How can a small protein grip a surface where greasy side chains lie beside charged ones? Covering the former is favorable, while stripping water from the latter is costly unless they find new partners. This site on the Klausavirus tail assembly chaperone poses that problem to a 66-residue minibinder.

Target: MTYTPTIAEINNVEVTRDGDTLRAVNGTIKVTAWITDNPATVRTRAVMLLALANYIESPPLPPFEFPKNHAAVILADTHMVDGVVGLARFTRIENSGWFSAGFGWRTEETIRSEFENLRVVSEGVPDDPENQTPEDPEPTG

Starting binder: SSLFERMRRAFKRFIRNTLREFREKGKDFFPYGSRLYREGKTFHFLLWLKNPKGKEGYLEHTIRVN

This is the structural model for those sequences.
């Protein structure tokens, strides 16, 4: 979400000058600049503060982490032409990637790029240490 | 009814296609259970697979009929 201040928000800010120093005040918040500053640079500072505020309000989620165990299950959303959201179910089979009856075999990379809103339904079954299968090579695209 | 027959045929195709896909991927899994069941207008295709090393797979496919 991009925040743009309203006219009323801007008008609540008092700007004063003392010598070469400019001061903008809104309640207890004070921001300073020099009368000789380049206005474009000052505008850039304002944009940077707005970007920080947006980050604070809505921090980016960490990247989705795919479960590593056999038989793990994730769900994903797919977009349909009419804006209807479809549902995809992927199951991890050994170390060889993910299978869906509707979409076939997929890698983590292709699932990330082709689907949205990934979420884990089952973490799967940890391998028995004494009966491990050698890791299959997984094609990466 | 013809809806159940269509879904039973779709369920058999789901199993056949899944086993083909696994074979083509080099996965040695065999079916040891399957189930077709209905919740309202939604049909669930369930398939349980096992390989010779005892690893088990569970697959679910869902179809909603309008």
């Amino acid at each position: 979400m991009t925040y743009t201040p309203t006219i009323a928000e801007i008008n609540n800010v008092e700007v004063t000058r003392d010598g070469d120093t400019l001061r903008a005040v809104n309640g207890t918040i004070k921001v300073t600049a020099w009368i000789t500053d380049n206005p474009a640079t000052v505008r850039t500072r304002a944009v940077m503060l707005l970007a920080l505020a947006n980050y604070i309000e809505s921090p980016p989620l960490p990247p989705f982490e795919f479960p590593k165990n056999h038989a793990a299950v994730i769900l994903a959303d797919t977009h349909m032409v009419d804006g209807v959201v479809g549902l995809a179910r992927f199951t991890r089979i050994e170390n060889s990637g993910w299978f869906s009856a509707g979409f076939g075999w997929r890698t983590e990379e292709t699932i990330r790029s082709e689907f949205e809103n990934l979420r884990v339904v089952s973490e799967g079954v940890p391998d028995d240490p004494e009966n491990q299968t050698p890791e299959d090579p997984e094609p990466t695209g | 009814s013809s809806l159940f027959e269509r879904m039973r045929r779709a369920f058999k195709r789901f199993i056949r296609n899944t086993l083909r896909e696994f074979r083509e991927k080099g996965k040695d899994f065999f079916p040891y259970g399957s189930r077709l069941y209905r919740e309202g207008k939604t049909f669930h295709f369930l398939l349980w697979l096992k390989n010779p090393k005892g690893k088990e797979g569970y697959l679910e496919h869902t179809i909603r009929v309008n």

The target presents Ala71, Arg89, Thr91, Ile93, Ser96, Phe99 and Trp105 on strands, and His70, Glu94, Ala101, Gly102 and Asp127 on loops. Each candidate mutates the best design so far and is compared with it. All structures and outcomes are computed, and none is confirmed by experiment.

## Candidate 1

Problem: Do F22L and F29Y undermine what the starting binder does well?

Solution: Yes, predicted binding weakens. Binder Phe22, in the helix, lies against target Ile93, Phe99 and Trp105, while loop residue Phe29 meets target His70, Ile93 and Glu94. Leucine may cover that surface less fully, but the candidate has no reliable pose, and the two mutations cannot be separated.

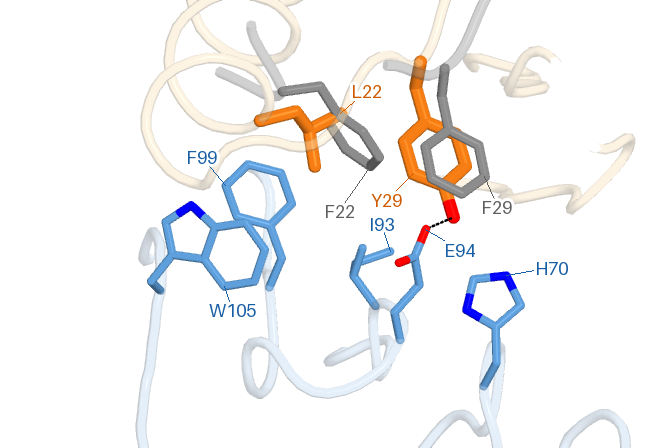
F22L and F29Y (old side chains gray, new orange) beside target His70, Ile93, Glu94, Phe99 and Trp105 (blue). Here and below, any dashes link polar atoms that lie close in one sampled model; the description keeps to bonds found in a majority of the models.

## Candidate 2

Problem: Does F29K make the binder less effective?

Solution: Yes, far less effective in the prediction. Lysine could in principle pair with target Glu94, but no dependable pose emerges. Losing the ring against target His70 and Ile93 probably outweighs any attraction.

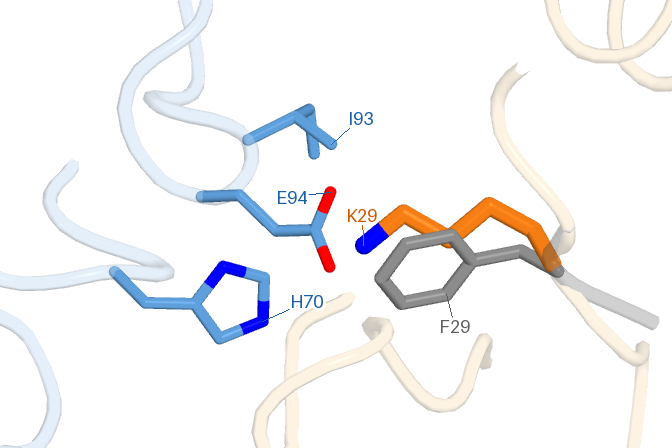
F29K laid onto the earlier pose, near target His70, Ile93 and Glu94.

## Candidate 3

Problem: T18W would impair recognition of the target. True?

Solution: True, predicted recognition suffers greatly. The binder's small Thr18 sits where the helix meets target Phe99. An indole may be too bulky there, though the new arrangement is uncertain.

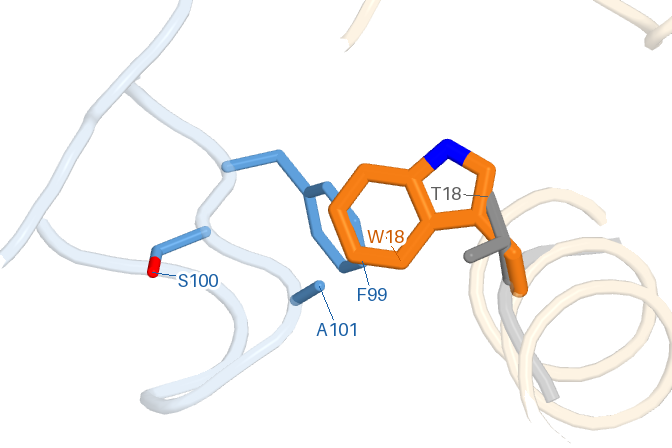
T18W laid onto the earlier pose, near target Phe99, Ser100 and Ala101.

## Candidate 4

Problem: Does T18Y weaken or strengthen the binder's grip?

Solution: It sharply weakens the predicted grip. A second aromatic replacement leaves no trustworthy pose, reinforcing the inference that space beside target Phe99 is tight.

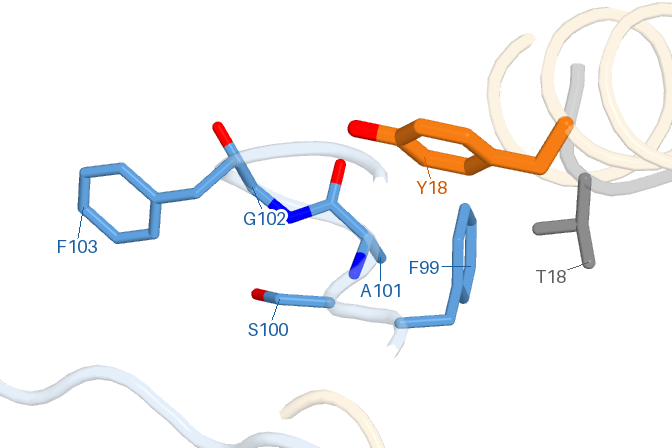
T18Y laid onto the earlier pose, near target Phe99, Ala101 and Phe103.

## Candidate 5

Problem: Do K27L and Y58L undermine the existing interface?

Solution: No, they improve predicted binding, and both are carried forward. Binder Lys27 touches target Ile93 and Trp105, forms a salt bridge with Glu94 and hydrogen-bonds to Ser96. In a shifted pose, its replacement simply rests against target Ser96 and Trp105, whose indole may prefer a nonpolar neighbor. Binder strand position 58 only grazes target Thr91 before and after, but neither mutation can take sole credit.

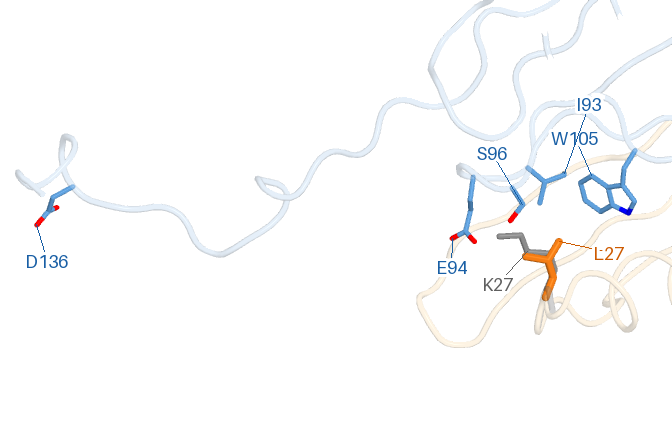
K27L with target Ile93, Glu94, Ser96 and Trp105.

## Candidate 6

Problem: Do K25W and N51K render the binder less effective?

Solution: Yes, modelled binding is far poorer. Binder Lys25, in the helix, lies against target Ser96 and Trp105, and binder Asn51, on the second strand, hydrogen-bonds to target Glu94. Either could be disrupted, and there is no credible pose to tell which.

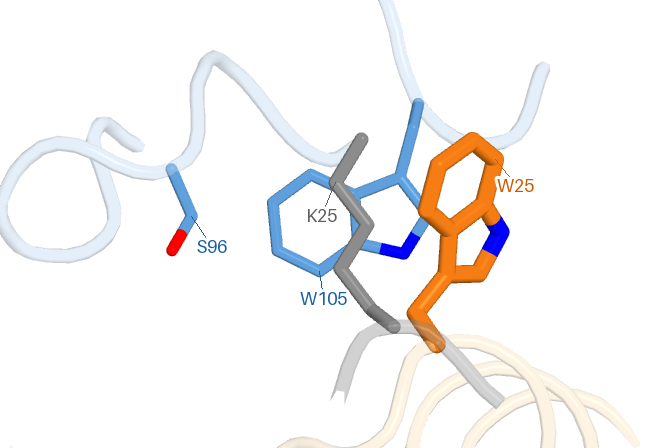
K25W with target Ser96 and Trp105.

## Candidate 7

Problem: N51S with L59F would impair recognition. True?

Solution: True, the predicted loss is large. Serine may be too short to reach target Glu94, or phenylalanine may crowd the spot where binder Leu59 meets target Thr91 and Phe99. The pose is too uncertain to decide.

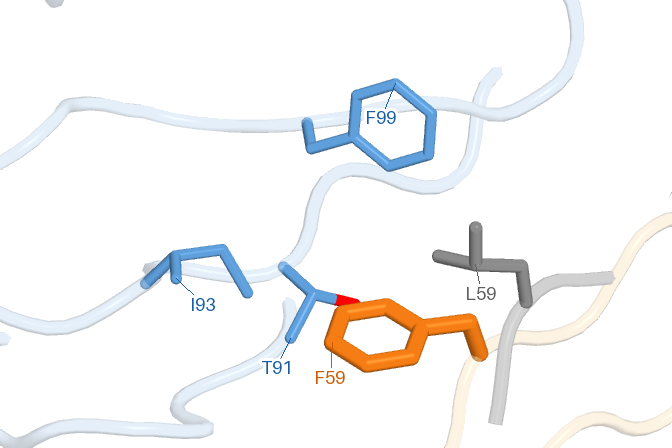
L59F with target Thr91, Ile93 and Phe99.

## Candidate 8

Problem: Do F14W and K25L loosen or tighten the grip?

Solution: They loosen it greatly in the prediction, leaving no settled pose. One enlarges the binder's ring against target Ala101, and the other removes a long, charged chain from beside target Ser96 and Trp105. Either helix mutation could be responsible.

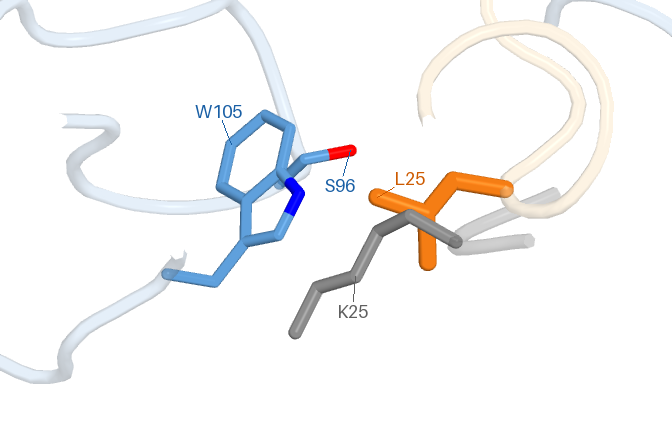
K25L with target Ser96 and Trp105.

## Candidate 9

Problem: Does E60I undermine the best design so far?

Solution: Yes, computed binding declines. Both side chains touch target Arg89 from the binder's third strand, so the contacts alone do not explain it. Plausibly, glutamate's negative charge suits the arginine better.

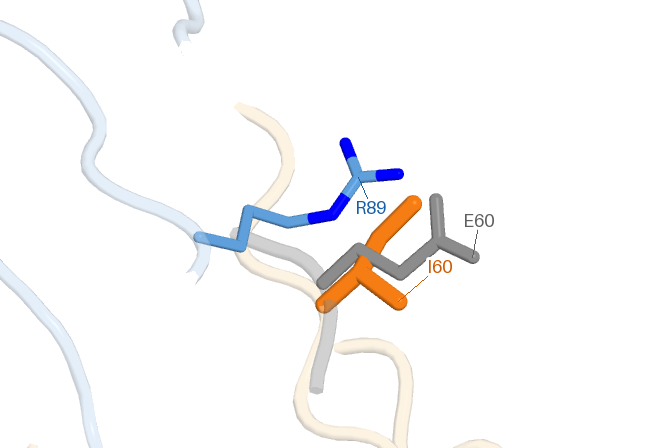
E60I with target Arg89.

## Candidate 10

Problem: Do E21P and L27Y make the binder less effective?

Solution: Yes, it is predicted to be much less effective, and its placement becomes unclear. Binder Glu21 meets target Phe99 from the helix, which proline could distort. Tyrosine might also fit poorly against target Ser96 and Trp105.

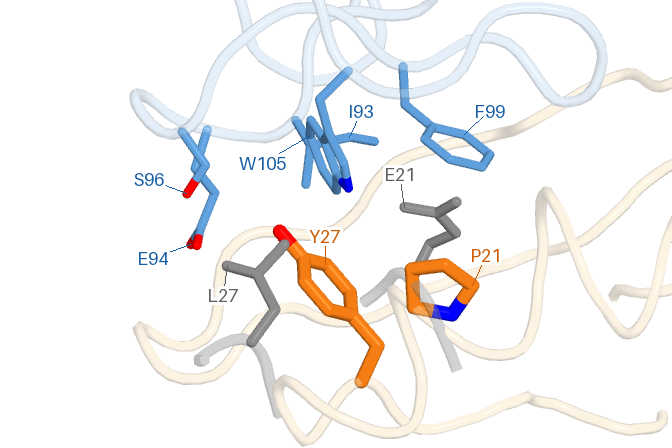
E21P and L27Y laid onto the earlier pose, near target Ser96, Phe99 and Trp105.

## Candidate 11

Problem: L27H would impair recognition. True?

Solution: True, modelled recognition falls. Histidine keeps contact with target Trp105 and reaches Ile93, but both it and binder Lys25 lose target Ser96. The rigid, more polar ring seems to seat this loop less well than leucine.

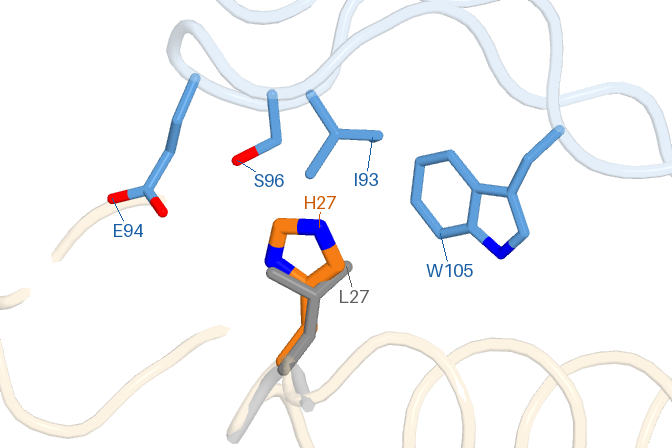
L27H with target Ile93, Glu94, Ser96 and Trp105.

## Candidate 12

Problem: Would H61R weaken or strengthen the hold on the target?

Solution: It weakens the predicted hold. Both residues touch target Ala101 from the third strand, leaving the cause unclear, although alanine's methyl offers nothing to arginine's charge.

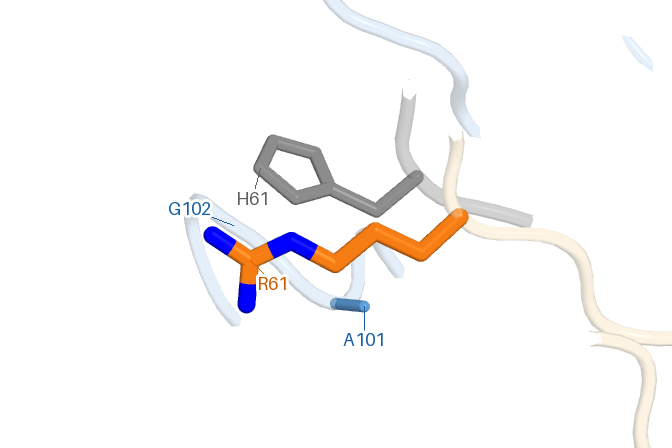
H61R with target Ala101 and Gly102.

## Candidate 13

Problem: Does K25L alone undermine the interface?

Solution: Yes, predicted binding drops steeply, with no reliable pose. Branched leucine probably cannot match lysine's reach and polar tip beside target Trp105 and Ser96. This mutation suffices to account for candidate 8, leaving the effect of F14W unknown.

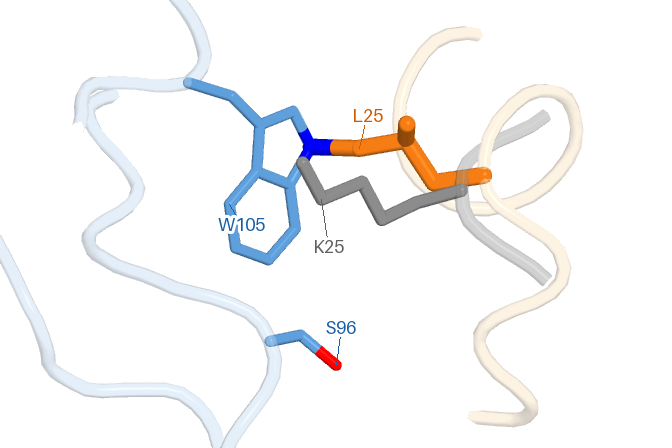
K25L beside target Ser96 and Trp105.

## Candidate 14

Problem: Does F29Y alone render the binder less effective?

Solution: No, it is predicted to be more effective, and the mutation is kept. The pose shifts and the ring leaves target His70, but it stays against Ile93 and Glu94 and gains a hydrogen bond to the latter. Tyrosine apparently serves both the greasy and the charged neighbor. This points toward F22L as the liability in candidate 1, although the backgrounds differ.

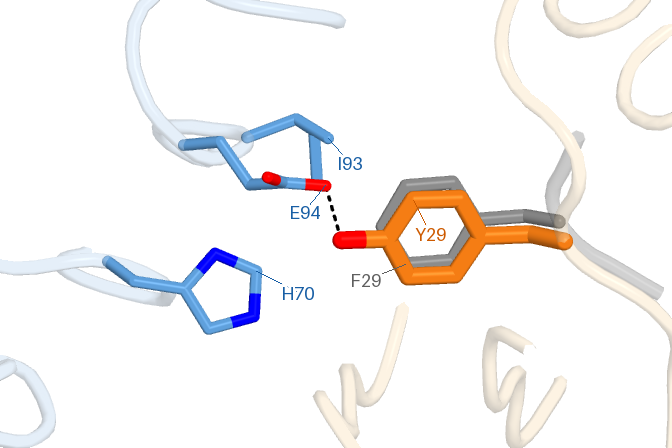
F29Y with target His70, Ile93 and Glu94.

## Candidate 15

Problem: E21L with Y29H would impair recognition. True?

Solution: True, computed recognition worsens. Binder Leu21 preserves the contact with target Phe99 and the backbone hydrogen bond to Trp105. Binder His29 still hydrogen-bonds to target Glu94 but no longer packs against it or Ile93, making Y29H the likelier, though unproven, cause. New contacts from binder Lys55 and Glu56 to target Glu94 and Pro134, respectively, do not compensate.

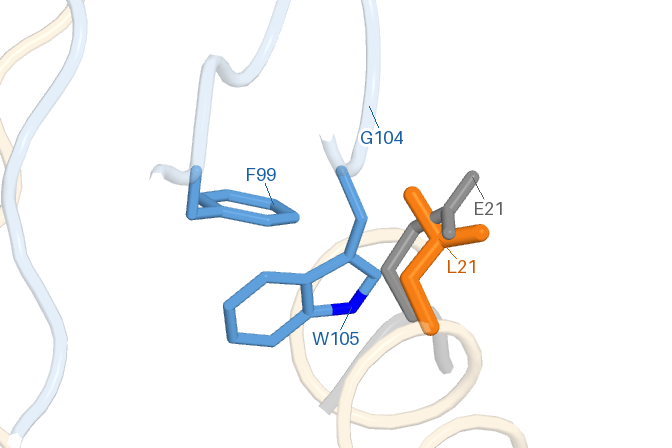
E21L with target Phe99, Gly104 and Trp105.

## Candidate 16

Problem: Does G57V weaken or strengthen the grip?

Solution: It strengthens the predicted grip and is carried forward. Binder Gly57 only brushes target His70, whereas valine reaches target Ala71 and Ile93. The pose shifts, and binder Leu27 also meets Ile93. Valine likely fills a nonpolar gap, and its branched shape may steady the third strand.

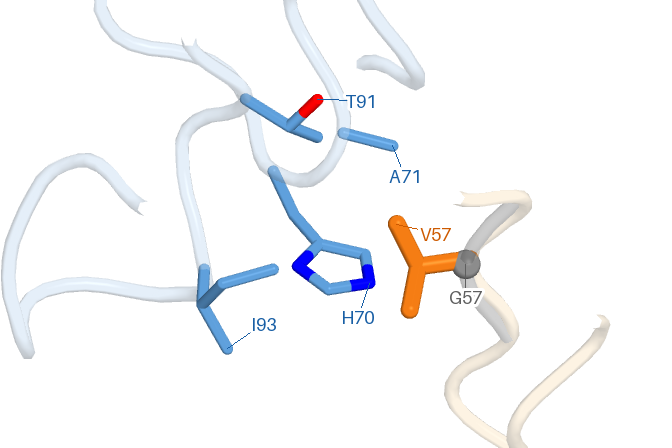
G57V with target His70, Ala71, Thr91 and Ile93.

## Candidate 17

Problem: Does V57Q undermine what the best design so far does well?

Solution: Yes, expected binding weakens. Glutamine retains target Ala71 and Ile93 and adds packing and a hydrogen bond to His70. However, binder Tyr29, which touches His70 in the valine design, loses that contact. The new bond may not repay putting an amide against nonpolar surface.

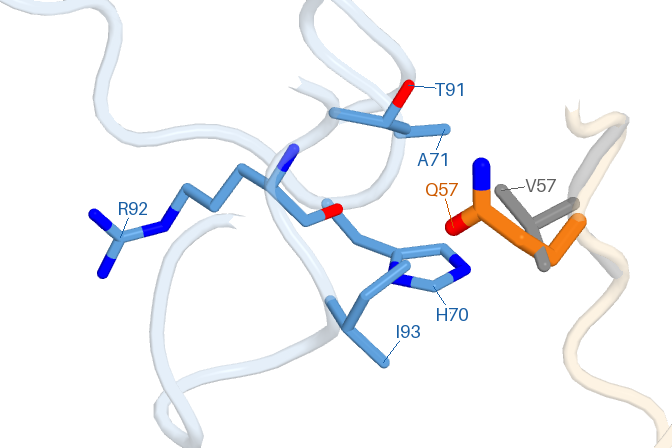
V57Q with target His70, Ala71 and Ile93.

## Candidate 18

Problem: Does N51R make the binder less effective?

Solution: No, it is about equally effective in the prediction, and asparagine stays. The hydrogen bond to target Glu94 becomes a salt bridge, while binder Leu27 loses target Ile93. These changes may offset each other.

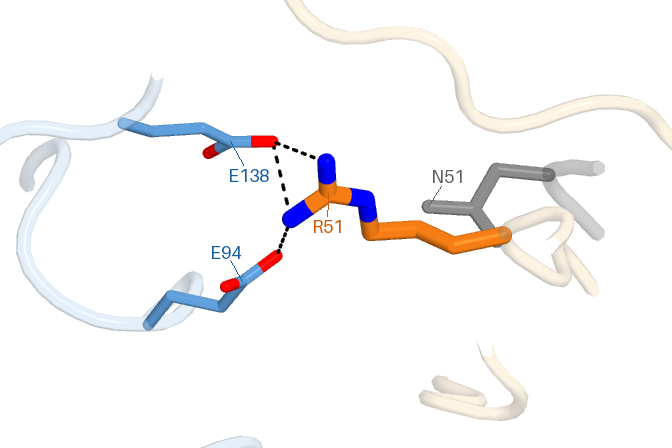
N51R with target Glu94 and Glu138.

## Candidate 19

Problem: F30K would impair recognition. True?

Solution: Not true, predicted recognition stays about level, and the mutation is not adopted. Neither residue makes lasting contact with the target from the binder's first strand, which probably explains the tolerance.

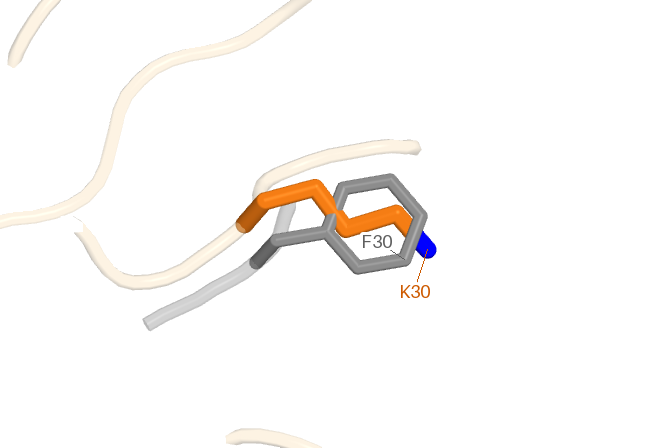
F30K, with no target residue close enough to draw.

## What the target wants

The best design overall is candidate 16, which carries K27L, F29Y, G57V and Y58L. Its interface is modelled with confidence, and its predicted binding is far better than that of the starting binder.

Final binder: SSLFERMRRAFKRFIRNTLREFREKGLDYFPYGSRLYREGKTFHFLLWLKNPKGKEVLLEHTIRVN

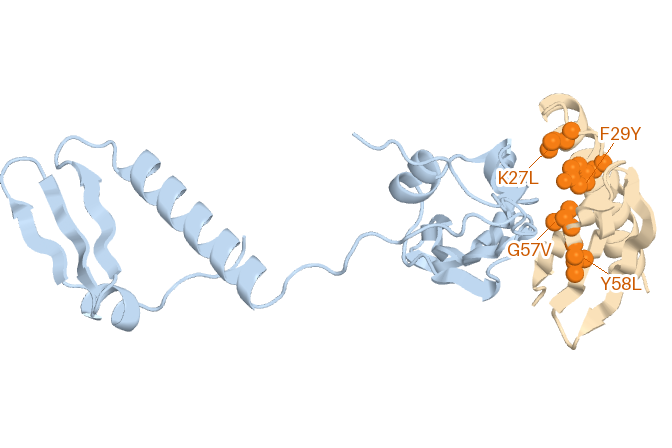
The final complex, with the target pale blue, the binder pale orange and side chains that differ from the start as orange spheres.

The predictions favor closely fitted cover over target Ile93, Phe99 and Trp105. Binder Phe22 spans that patch, supported by small Thr18 and aliphatic Leu27, Val57 and Leu59. At position 29 they favor tyrosine, which combines packing with a hydrogen bond to target Glu94. At 25 they favor lysine, which lies against target Trp105 and, in the final model, hydrogen-bonds to the backbone of Ser96.

Around this center, the favored design pairs binder Glu60 with target Arg89 and binder Lys55 with target Asp127, and sets binder Phe14 and His61 against target Ala101. Binder Glu21 and Glu56 make backbone hydrogen bonds to target Trp105 and His70, respectively. Either asparagine or arginine at binder position 51 serves target Glu94.

In the binder, the predictions disfavor large aromatics at 18, leucine at 25, histidine at 27, lysine at 29, glycine or glutamine at 57, isoleucine at 60 and arginine at 61. They suggest securing the nonpolar fit first, then adding polar bonds where that fit survives.